The target was the sulfate transporter/antisigma-factor antagonist STAS.

Target sequence: MERVPVLKIGDTLLVSIQIDMEDQVALQLQEDLAEKIVATGCHGVIIDISALDIVDSFVGRTLATIASVSKVLDADTVVVGMRPAVAITLVELGLSLPGIRTALNVELGMELLARARVDDDPESDEEQAGTDPESAVSHP

Starting nanobody, numbered sequentially along its chain: EVQLVESGGGLVQPGRSLTLSCAASGFTFSDSVMGWYRQAPGKQRELVAAIVNEVTSYADSVKGRFTISRDNAKNSIYLQMNSLRPEDTALYYCAAALIYEVPLYWGQGTQVTVSS

In silico complex, binder last:
């Protein structure tokens, strides 16, 4: 059985969804992703769906399930590369993707995830000198 | 009909131990991703420990003192808390996400109070 690779880039895991992902491959991806989040301590997940021309309710549920699993493990999910036809299809299917943010591409998705982590830490980050002291929280 | 029921909390003196339990029902337990969270008054909720299959992780503040474990036969996870400190005082929640289902599930929480 083929497996979807789960790549680590900094504090973020990256997954790319293929056109003809079978049910068993999607299930294995969900398990592999959850185990990788726990093993690495990553706080972000980017799901690249730029390869998809068509989405059905199965793909929509897979994305939502990944977001739920990631959230239990204190990780946020961003979907990137959504083509206009796919976005329209998700709306027409009535699928809400609660807890999932979207971005144009991986680069913007990573910026979105980095901003979300800073916003979760308001009190311990009073020291924001622009001179780059070795503060644990001020890295872009 | 998913239920997560925590138990085992209480008032203990510093340096003592407690074991928390979370009994799960209404879903296929072996397919779940589970964790323990805690929230102290005036603080944000934080992940304390997580378990996926046999892989575990812990917050830095509890490493070496707390151990998460899973018993699929009893549909339960446990949190063994040793060397408790006043800073561990919090409401402890069990949380689960299920394969093939969208919603997160949370228990009601069990209070742990560590004081002299």
């Amino acid at each position: 059985m083929e497996r979807v690779p789960v790549l680590k880039i900094g504090d973020t895991l990256l997954v790319s969804i293929q056109i003809d992902m079978e049910d068993q491959v999607a299930l294995q991806l969900q398990e592999d992703l959850a185990e990788k989040i726990v093993a690495t301590g990553c706080h972000g997940v980017i799901i690249d769906i730029s390869a998809l021309d068509i989405v059905d309710s199965f793909v929509g549920r897979t994305l939502a399930t990944i977001a739920s699993v990631s959230k239990v493990l204190d990780a946020d999910t961003v979907v990137v590369g959504m083509r206009p036809a796919v976005a329209i299809t998700l709306v027409e299917l009535g699928l809400s993707l609660p807890g999932i943010r979207t971005a144009l591409n991986v680069e913007l998705g990573m910026e979105l995830l980095a901003r979300a982590r800073v916003d979760d830490d308001p009190e311990s980050d009073e020291e924001q000198a622009g001179t780059d002291p070795e503060s644990a929280v001020s890295h872009p | 009909e998913v239920q997560l029921v925590e138990s085992g909390g209480g008032l203990v003196q510093p340096g003592r131990s407690l074991t928390l339990s979370c009994a799960a029902s209404g879903f296929t337990f072996s397919d779940s991703v589970m964790g323990w969270y805690r929230q102290a008054p005036g603080k944000q909720r934080e992940l304390v420990a997580a378990i996926v299959n046999e892989v575990t992780s812990y917050a830095d503040s509890v490493k070496g003192r707390f151990t998460i474990s899973r018993d699929n036969a009893k549909n339960s996870i446990y949190l063994q808390m040793n060397s408790l400190r006043p800073e561990d005082t919090a409401l402890y929640y069990c949380a689960a996400a299920l394969i093939y289902e969208v919603p997160l599930y949370w228990g009601q929480g069990t209070q742990v109070t560590v004081s002299s």

All structures and outcomes here were computed, so each change in binding is a prediction rather than a measurement.

## Design 1: position 96

The starting nanobody, serving as the first template, received isoleucine in place of Ala96, a CDR3 residue that grazed target Val72. The design scored below the template. It could not be placed reliably on the target, so crowding by the branched side chain was only a possible cause.

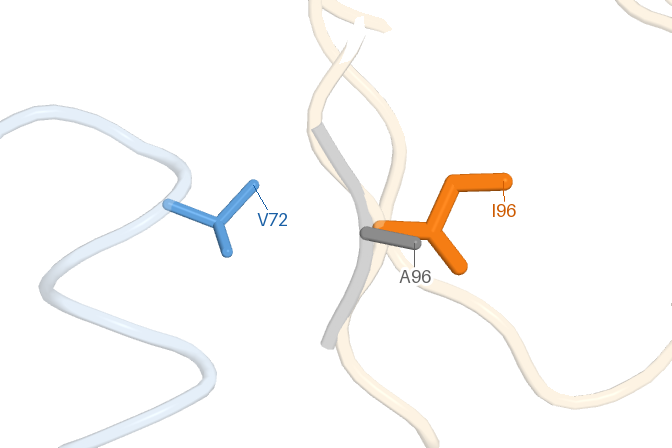
Isoleucine (orange) in place of Ala96 (gray), overlaid on the template's pose, with target Val72 (blue). In every panel, a dashed line is a polar contact in that particular model; some don't hold up in repeat predictions, and the text doesn't count them.

## Design 2: positions 53 and 57

CDR2 took isoleucine in place of Asn53, which hydrogen-bonded to target Glu35, and threonine in place of Ser57, which rested on target Val38. Together they scored below the template, with no dependable model of the complex. Isoleucine's side chain cannot hydrogen-bond, but either replacement could have been responsible.

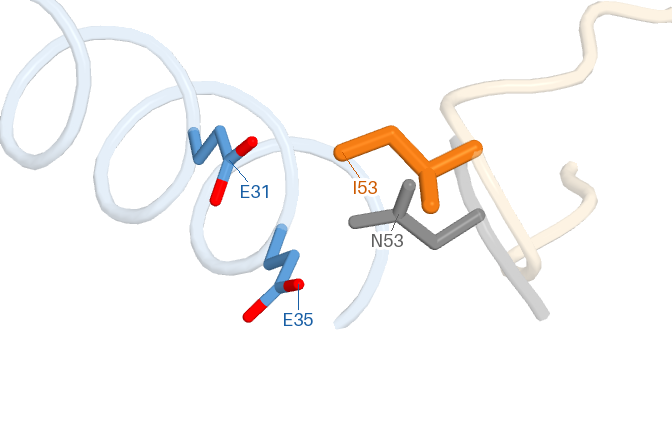
Isoleucine in place of Asn53, with target Glu31 and Glu35.

## Design 3: position 104

This design had phenylalanine in place of Leu104, a CDR3 residue lying against target Lys71 and Val72. It scored below the template. Its position was uncertain, though a rigid ring may have fitted this helical surface poorly.

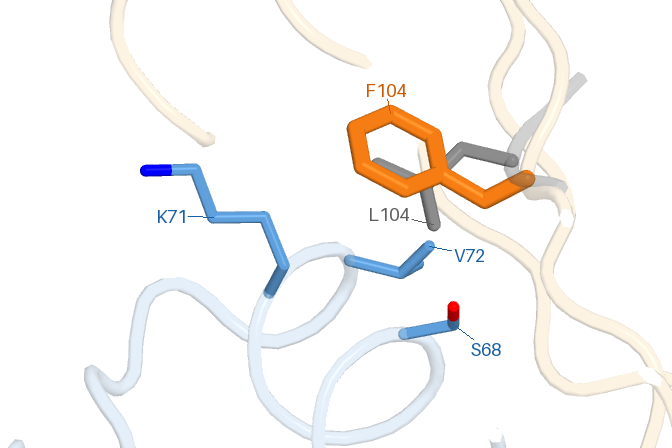
Phenylalanine in place of Leu104, with target Ser68, Lys71 and Val72.

## Design 4: positions 50 and 104

Phenylalanine in place of CDR2's Ala50, which brushed target Val38 and Leu73, accompanied tryptophan in place of Leu104, beside target Lys71 and Val72. The pair scored below the template and gave no trustworthy contacts. Either ring might have been too bulky.

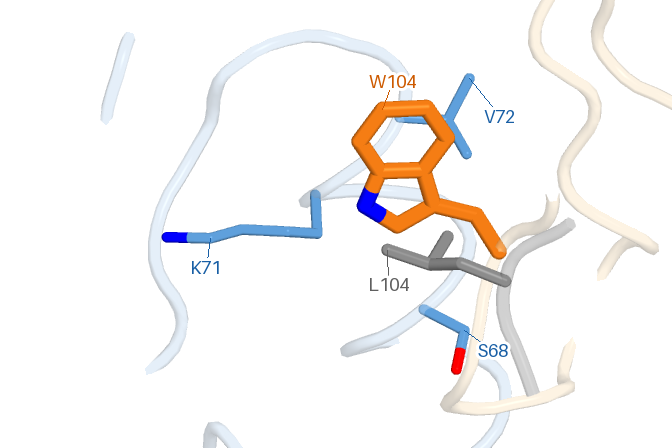
Tryptophan in place of Leu104, overlaid on the template's pose, with target Ser68, Lys71 and Val72.

## Design 5: positions 101 and 104

CDR3 received serine in place of Glu101, which scarcely reached target Thr65, and glutamate in place of Leu104, which lay on target Lys71 and Val72. Scoring far above the template, this design replaced it.

Glu104 kept both contacts, formed a salt bridge with Lys71 and hydrogen-bonded to target Ser68, while Ser101 only skimmed target Arg61 and Thr65. Binder Ala95 gained contact with Val72, and binder Val102 lost its backbone hydrogen bond to Ser68. A polar residue at 104 plausibly suited its serine and lysine neighbours, although the gain could also have come from removing Glu101.

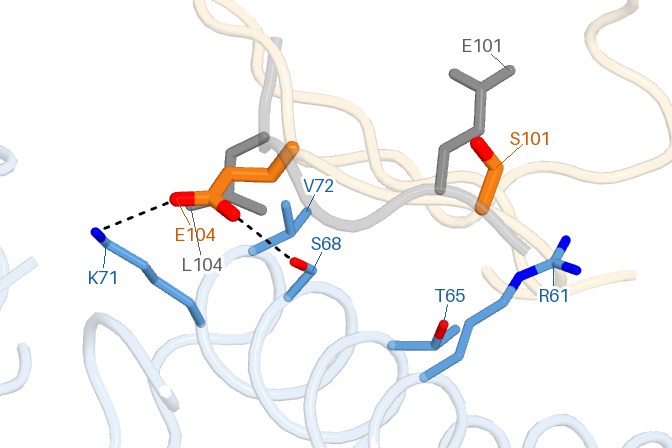
Glutamate in place of Leu104 and serine in place of Glu101, with target Arg61, Thr65, Ser68, Lys71 and Val72.

## Design 6: position 101

Next came tryptophan in place of Ser101, which lightly touched target Arg61 and Thr65. This scored far below the template. No reliable complex emerged, but the large ring may have disturbed the way CDR3 lay along the helix.

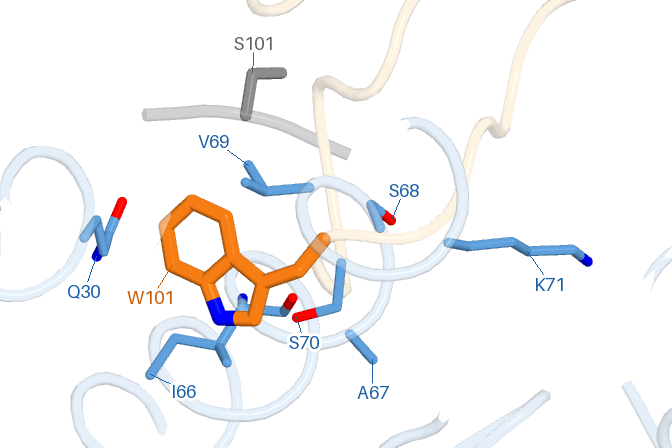
Tryptophan in place of Ser101, overlaid on the template's pose, with target Gln30 and Ile66 through Lys71.

## Design 7: positions 56 and 98

Valine in place of Thr56 in CDR2 was combined with tryptophan in place of Leu98 in CDR3. Thr56 had grazed target Val38, and Leu98 target Thr65 and Val69. The design scored far below the template and had no well-defined placement. Those faint original contacts did not explain so large a drop.

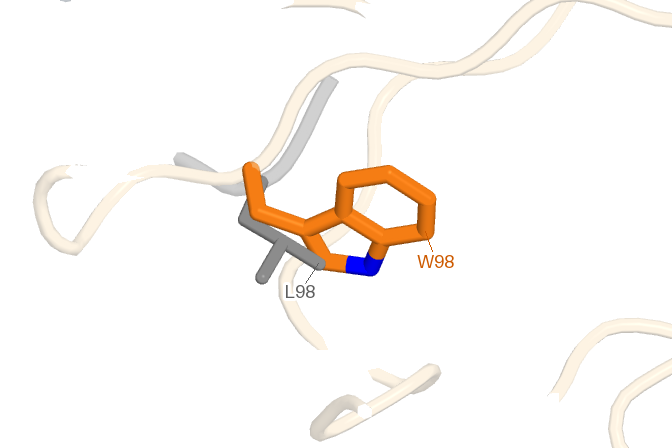
Tryptophan in place of Leu98, with no target residue near enough to draw.

## Design 8: position 104

The template received threonine in place of Glu104, which touched target Val72, hydrogen-bonded to Ser68 and paired with Lys71. The design scored above the template and was carried forward.

Thr104 sat against target Ser68 and Val72, and binder Val102 regained its backbone hydrogen bond to Ser68. The salt bridge was evidently dispensable. A shorter polar side chain probably let the loop's backbone settle against the helix.

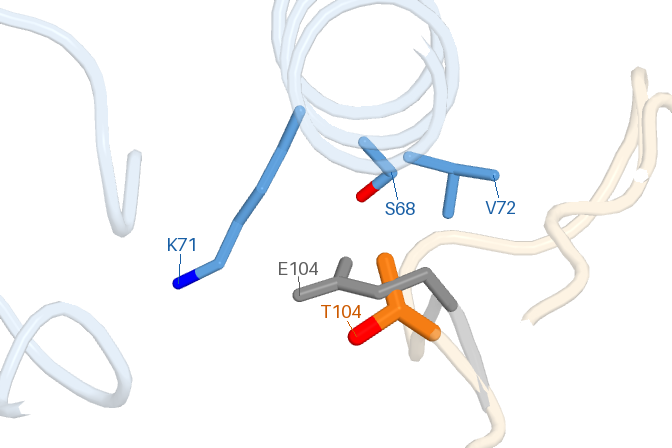
Threonine in place of Glu104, with target Ser68, Lys71 and Val72.

## Design 9: position 52

CDR2 took phenylalanine in place of Val52, which contacted target Ala34, Glu35, Val38 and Leu73. The result scored above the template and became the new one.

The ring lay along target Glu31, Ala34 and Glu35. Binder Val55 and Ile99 gained contacts with target Glu35 and Glu31, respectively, and binder Ser57 hydrogen-bonded to the backbone of target Val38. Binder Val33 lost target Val69, binder Asn53 lost a hydrogen bond to target Glu31, and binder Arg45 no longer sat near the like charge of target Lys71. The broad ring probably covered the helix better, since alanine and the carbon stems of glutamates offer nonpolar surface.

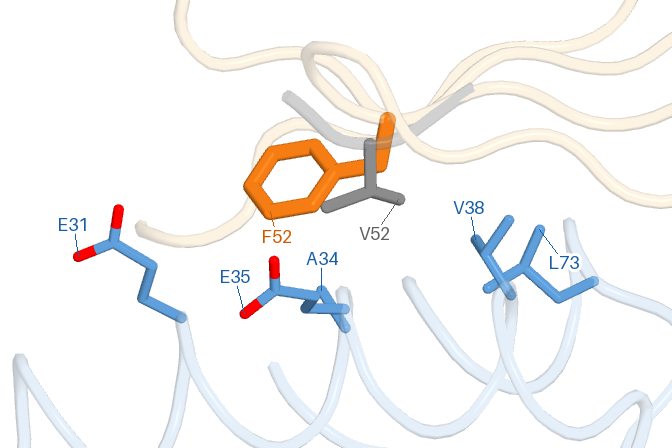
Phenylalanine in place of Val52, with target Glu31, Ala34, Glu35, Val38 and Leu73.

## Design 10: position 104

Serine in place of Thr104 removed a methyl group from a residue touching target Ser68 and Val72. The design scored about level with the template, which was retained. Ser104 made a backbone hydrogen bond to Ser68, perhaps offsetting the lost packing. Binder Val33 regained target Val69, while binder Tyr100 lost target Gln30.

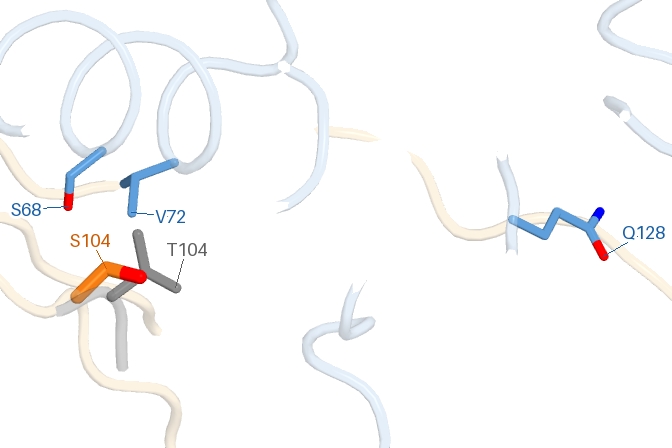
Serine in place of Thr104, with target Ser68, Val72 and Gln128.

## Design 11: positions 57 and 98

This design carried arginine in place of Ser57, which touched target Val38 and bonded to its backbone, and methionine in place of Leu98, which brushed target Val69. It scored below the template.

Arg57 contacted target Val38 and Gly41 but bonded instead to the backbone of target Leu73, and Met98 made only glancing contacts. Binder Tyr100 and Trp106 lost target Gln30 and Val72, respectively. The long arginine may have shifted the binder, though its effect was not isolated.

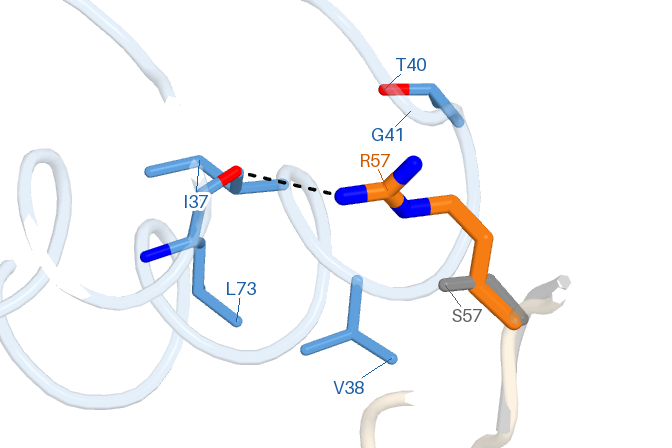
Arginine in place of Ser57, with target Ile37, Val38, Thr40, Gly41 and Leu73.

## Design 12: position 55

Tyrosine in place of Val55 enlarged a CDR2 residue resting on target Glu35, Val38 and Ala39. Design and template scored about the same, so valine stayed. Tyrosine met the same residues, suggesting that its extra bulk found little to cover. Hydrogen bonds from binder Gln44 and Ser57 to the target backbone at Asp120 and Val38 were lost.

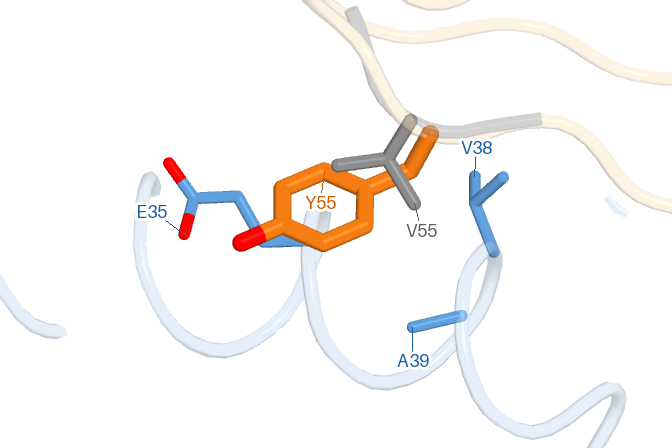
Tyrosine in place of Val55, with target Glu35, Val38 and Ala39.

## Design 13: position 50

The only replacement was isoleucine in place of Ala50, which just reached target Val38 and Leu73. This scored far below the template, and its placement was unresolved. As design 4 had also enlarged this residue and scored below its template, space here was probably limited.

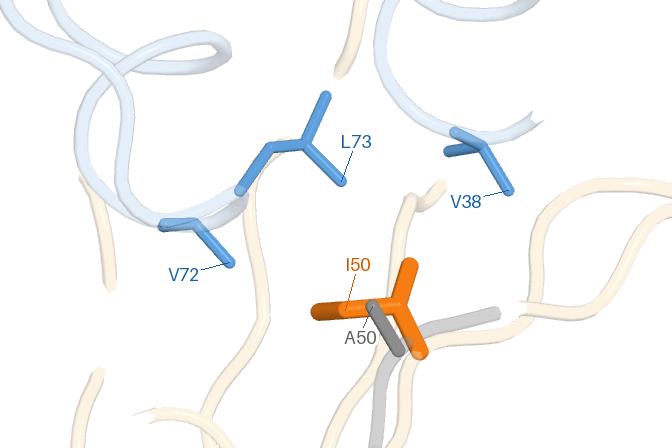
Isoleucine in place of Ala50, with target Val38, Val72 and Leu73.

## Design 14: positions 52 and 53

Alanine in place of Phe52, which covered target Glu31, Ala34 and Glu35, came with aspartate in place of Asn53, which by now only grazed Glu31. The combination scored far below the template, without a credible complex. Losing the ring, adding negative charge near two glutamates, or both could have accounted for this.

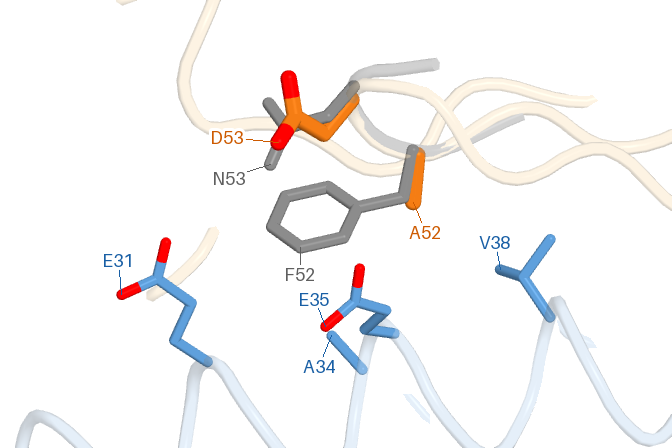
Alanine in place of Phe52 and aspartate in place of Asn53, overlaid on the template's pose, with target Glu31, Ala34, Glu35 and Val38.

## Design 15: positions 33 and 105

CDR1 received tryptophan in place of Val33, which touched target Leu73, and CDR3 methionine in place of Tyr105, which had no consistent target contact. The design scored far below the template. Its contacts could not be established, but overfilling position 33 was one plausible cause.

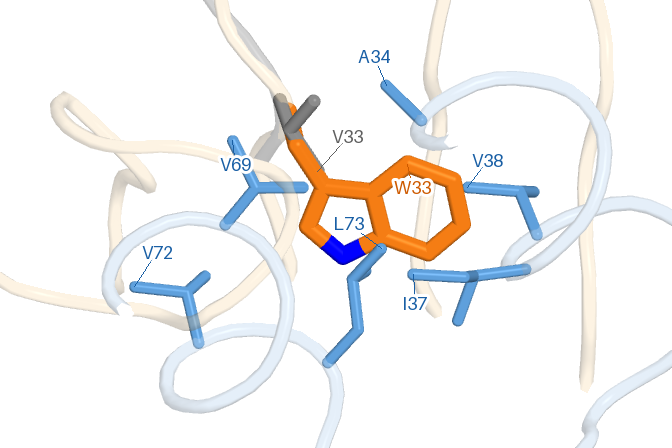
Tryptophan in place of Val33, overlaid on the template's pose, with target Ala34, Ile37, Val38, Val69, Val72 and Leu73.

## Design 16: position 95

With tyrosine in place of Ala95, a CDR3 residue in slight contact with target Val72, the design scored far below the template. No convincing arrangement was found, possibly because the ring had no room beside the helix.

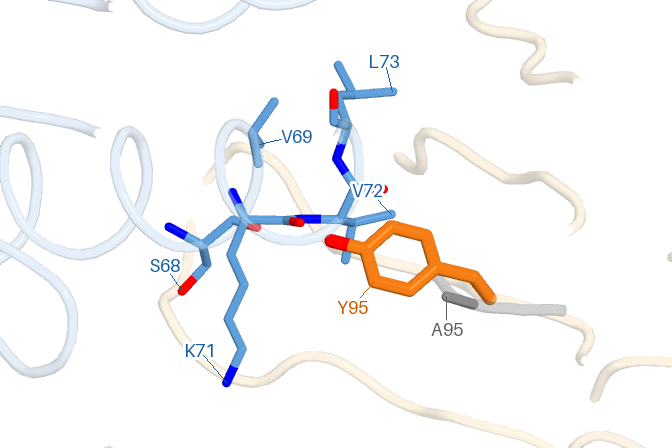
Tyrosine in place of Ala95, overlaid on the template's pose, with target Ser68, Val69, Lys71, Val72 and Leu73.

## What the predictions favored

Design 9 was the best overall and scored far above the starting nanobody. It carried phenylalanine in place of Val52, serine in place of Glu101 and threonine in place of Leu104.

Its sequence: EVQLVESGGGLVQPGRSLTLSCAASGFTFSDSVMGWYRQAPGKQRELVAAIFNEVTSYADSVKGRFTISRDNAKNSIYLQMNSLRPEDTALYYCAAALIYSVPTYWGQGTQVTVSS

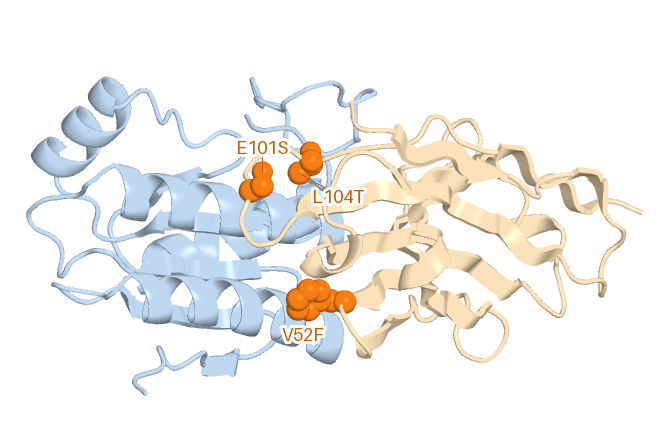
The final complex, with the target pale blue, the binder pale orange and the side chains that differ from the start as orange spheres.

The confidently predicted interface centred on two helical stretches of the target. Along target Leu27 to Ala39, the predictions favored an aromatic ring at binder position 52, supported by nonpolar Val55 and Ile99, aromatic Tyr100 and a small, hydrogen-bonding Ser57. Along target Ala64 to Leu73, they favored a short polar residue at binder position 104, either threonine or serine, with binder Val102 bonding through its backbone to target Ser68.

Binder Val33, Leu47, Ala97 and Trp106 supplied nonpolar contact around target Val72 and Leu73. From the binder's framework, Tyr37 hydrogen-bonded to the target backbone at Lys71, Val72 and Asp74, as did Gln44 at Asp120. Most of these supporting residues were never varied.

The predictions disfavored larger residues in place of binder Ala50, Ala95 and Ala96, and aromatic bulk at 101 or 104. On the weaker evidence of paired replacements, they also argued against tryptophan at 33 or 98, arginine at 57, and isoleucine or aspartate at 53. Against this target, a light contact was a poor sign of room for a larger side chain.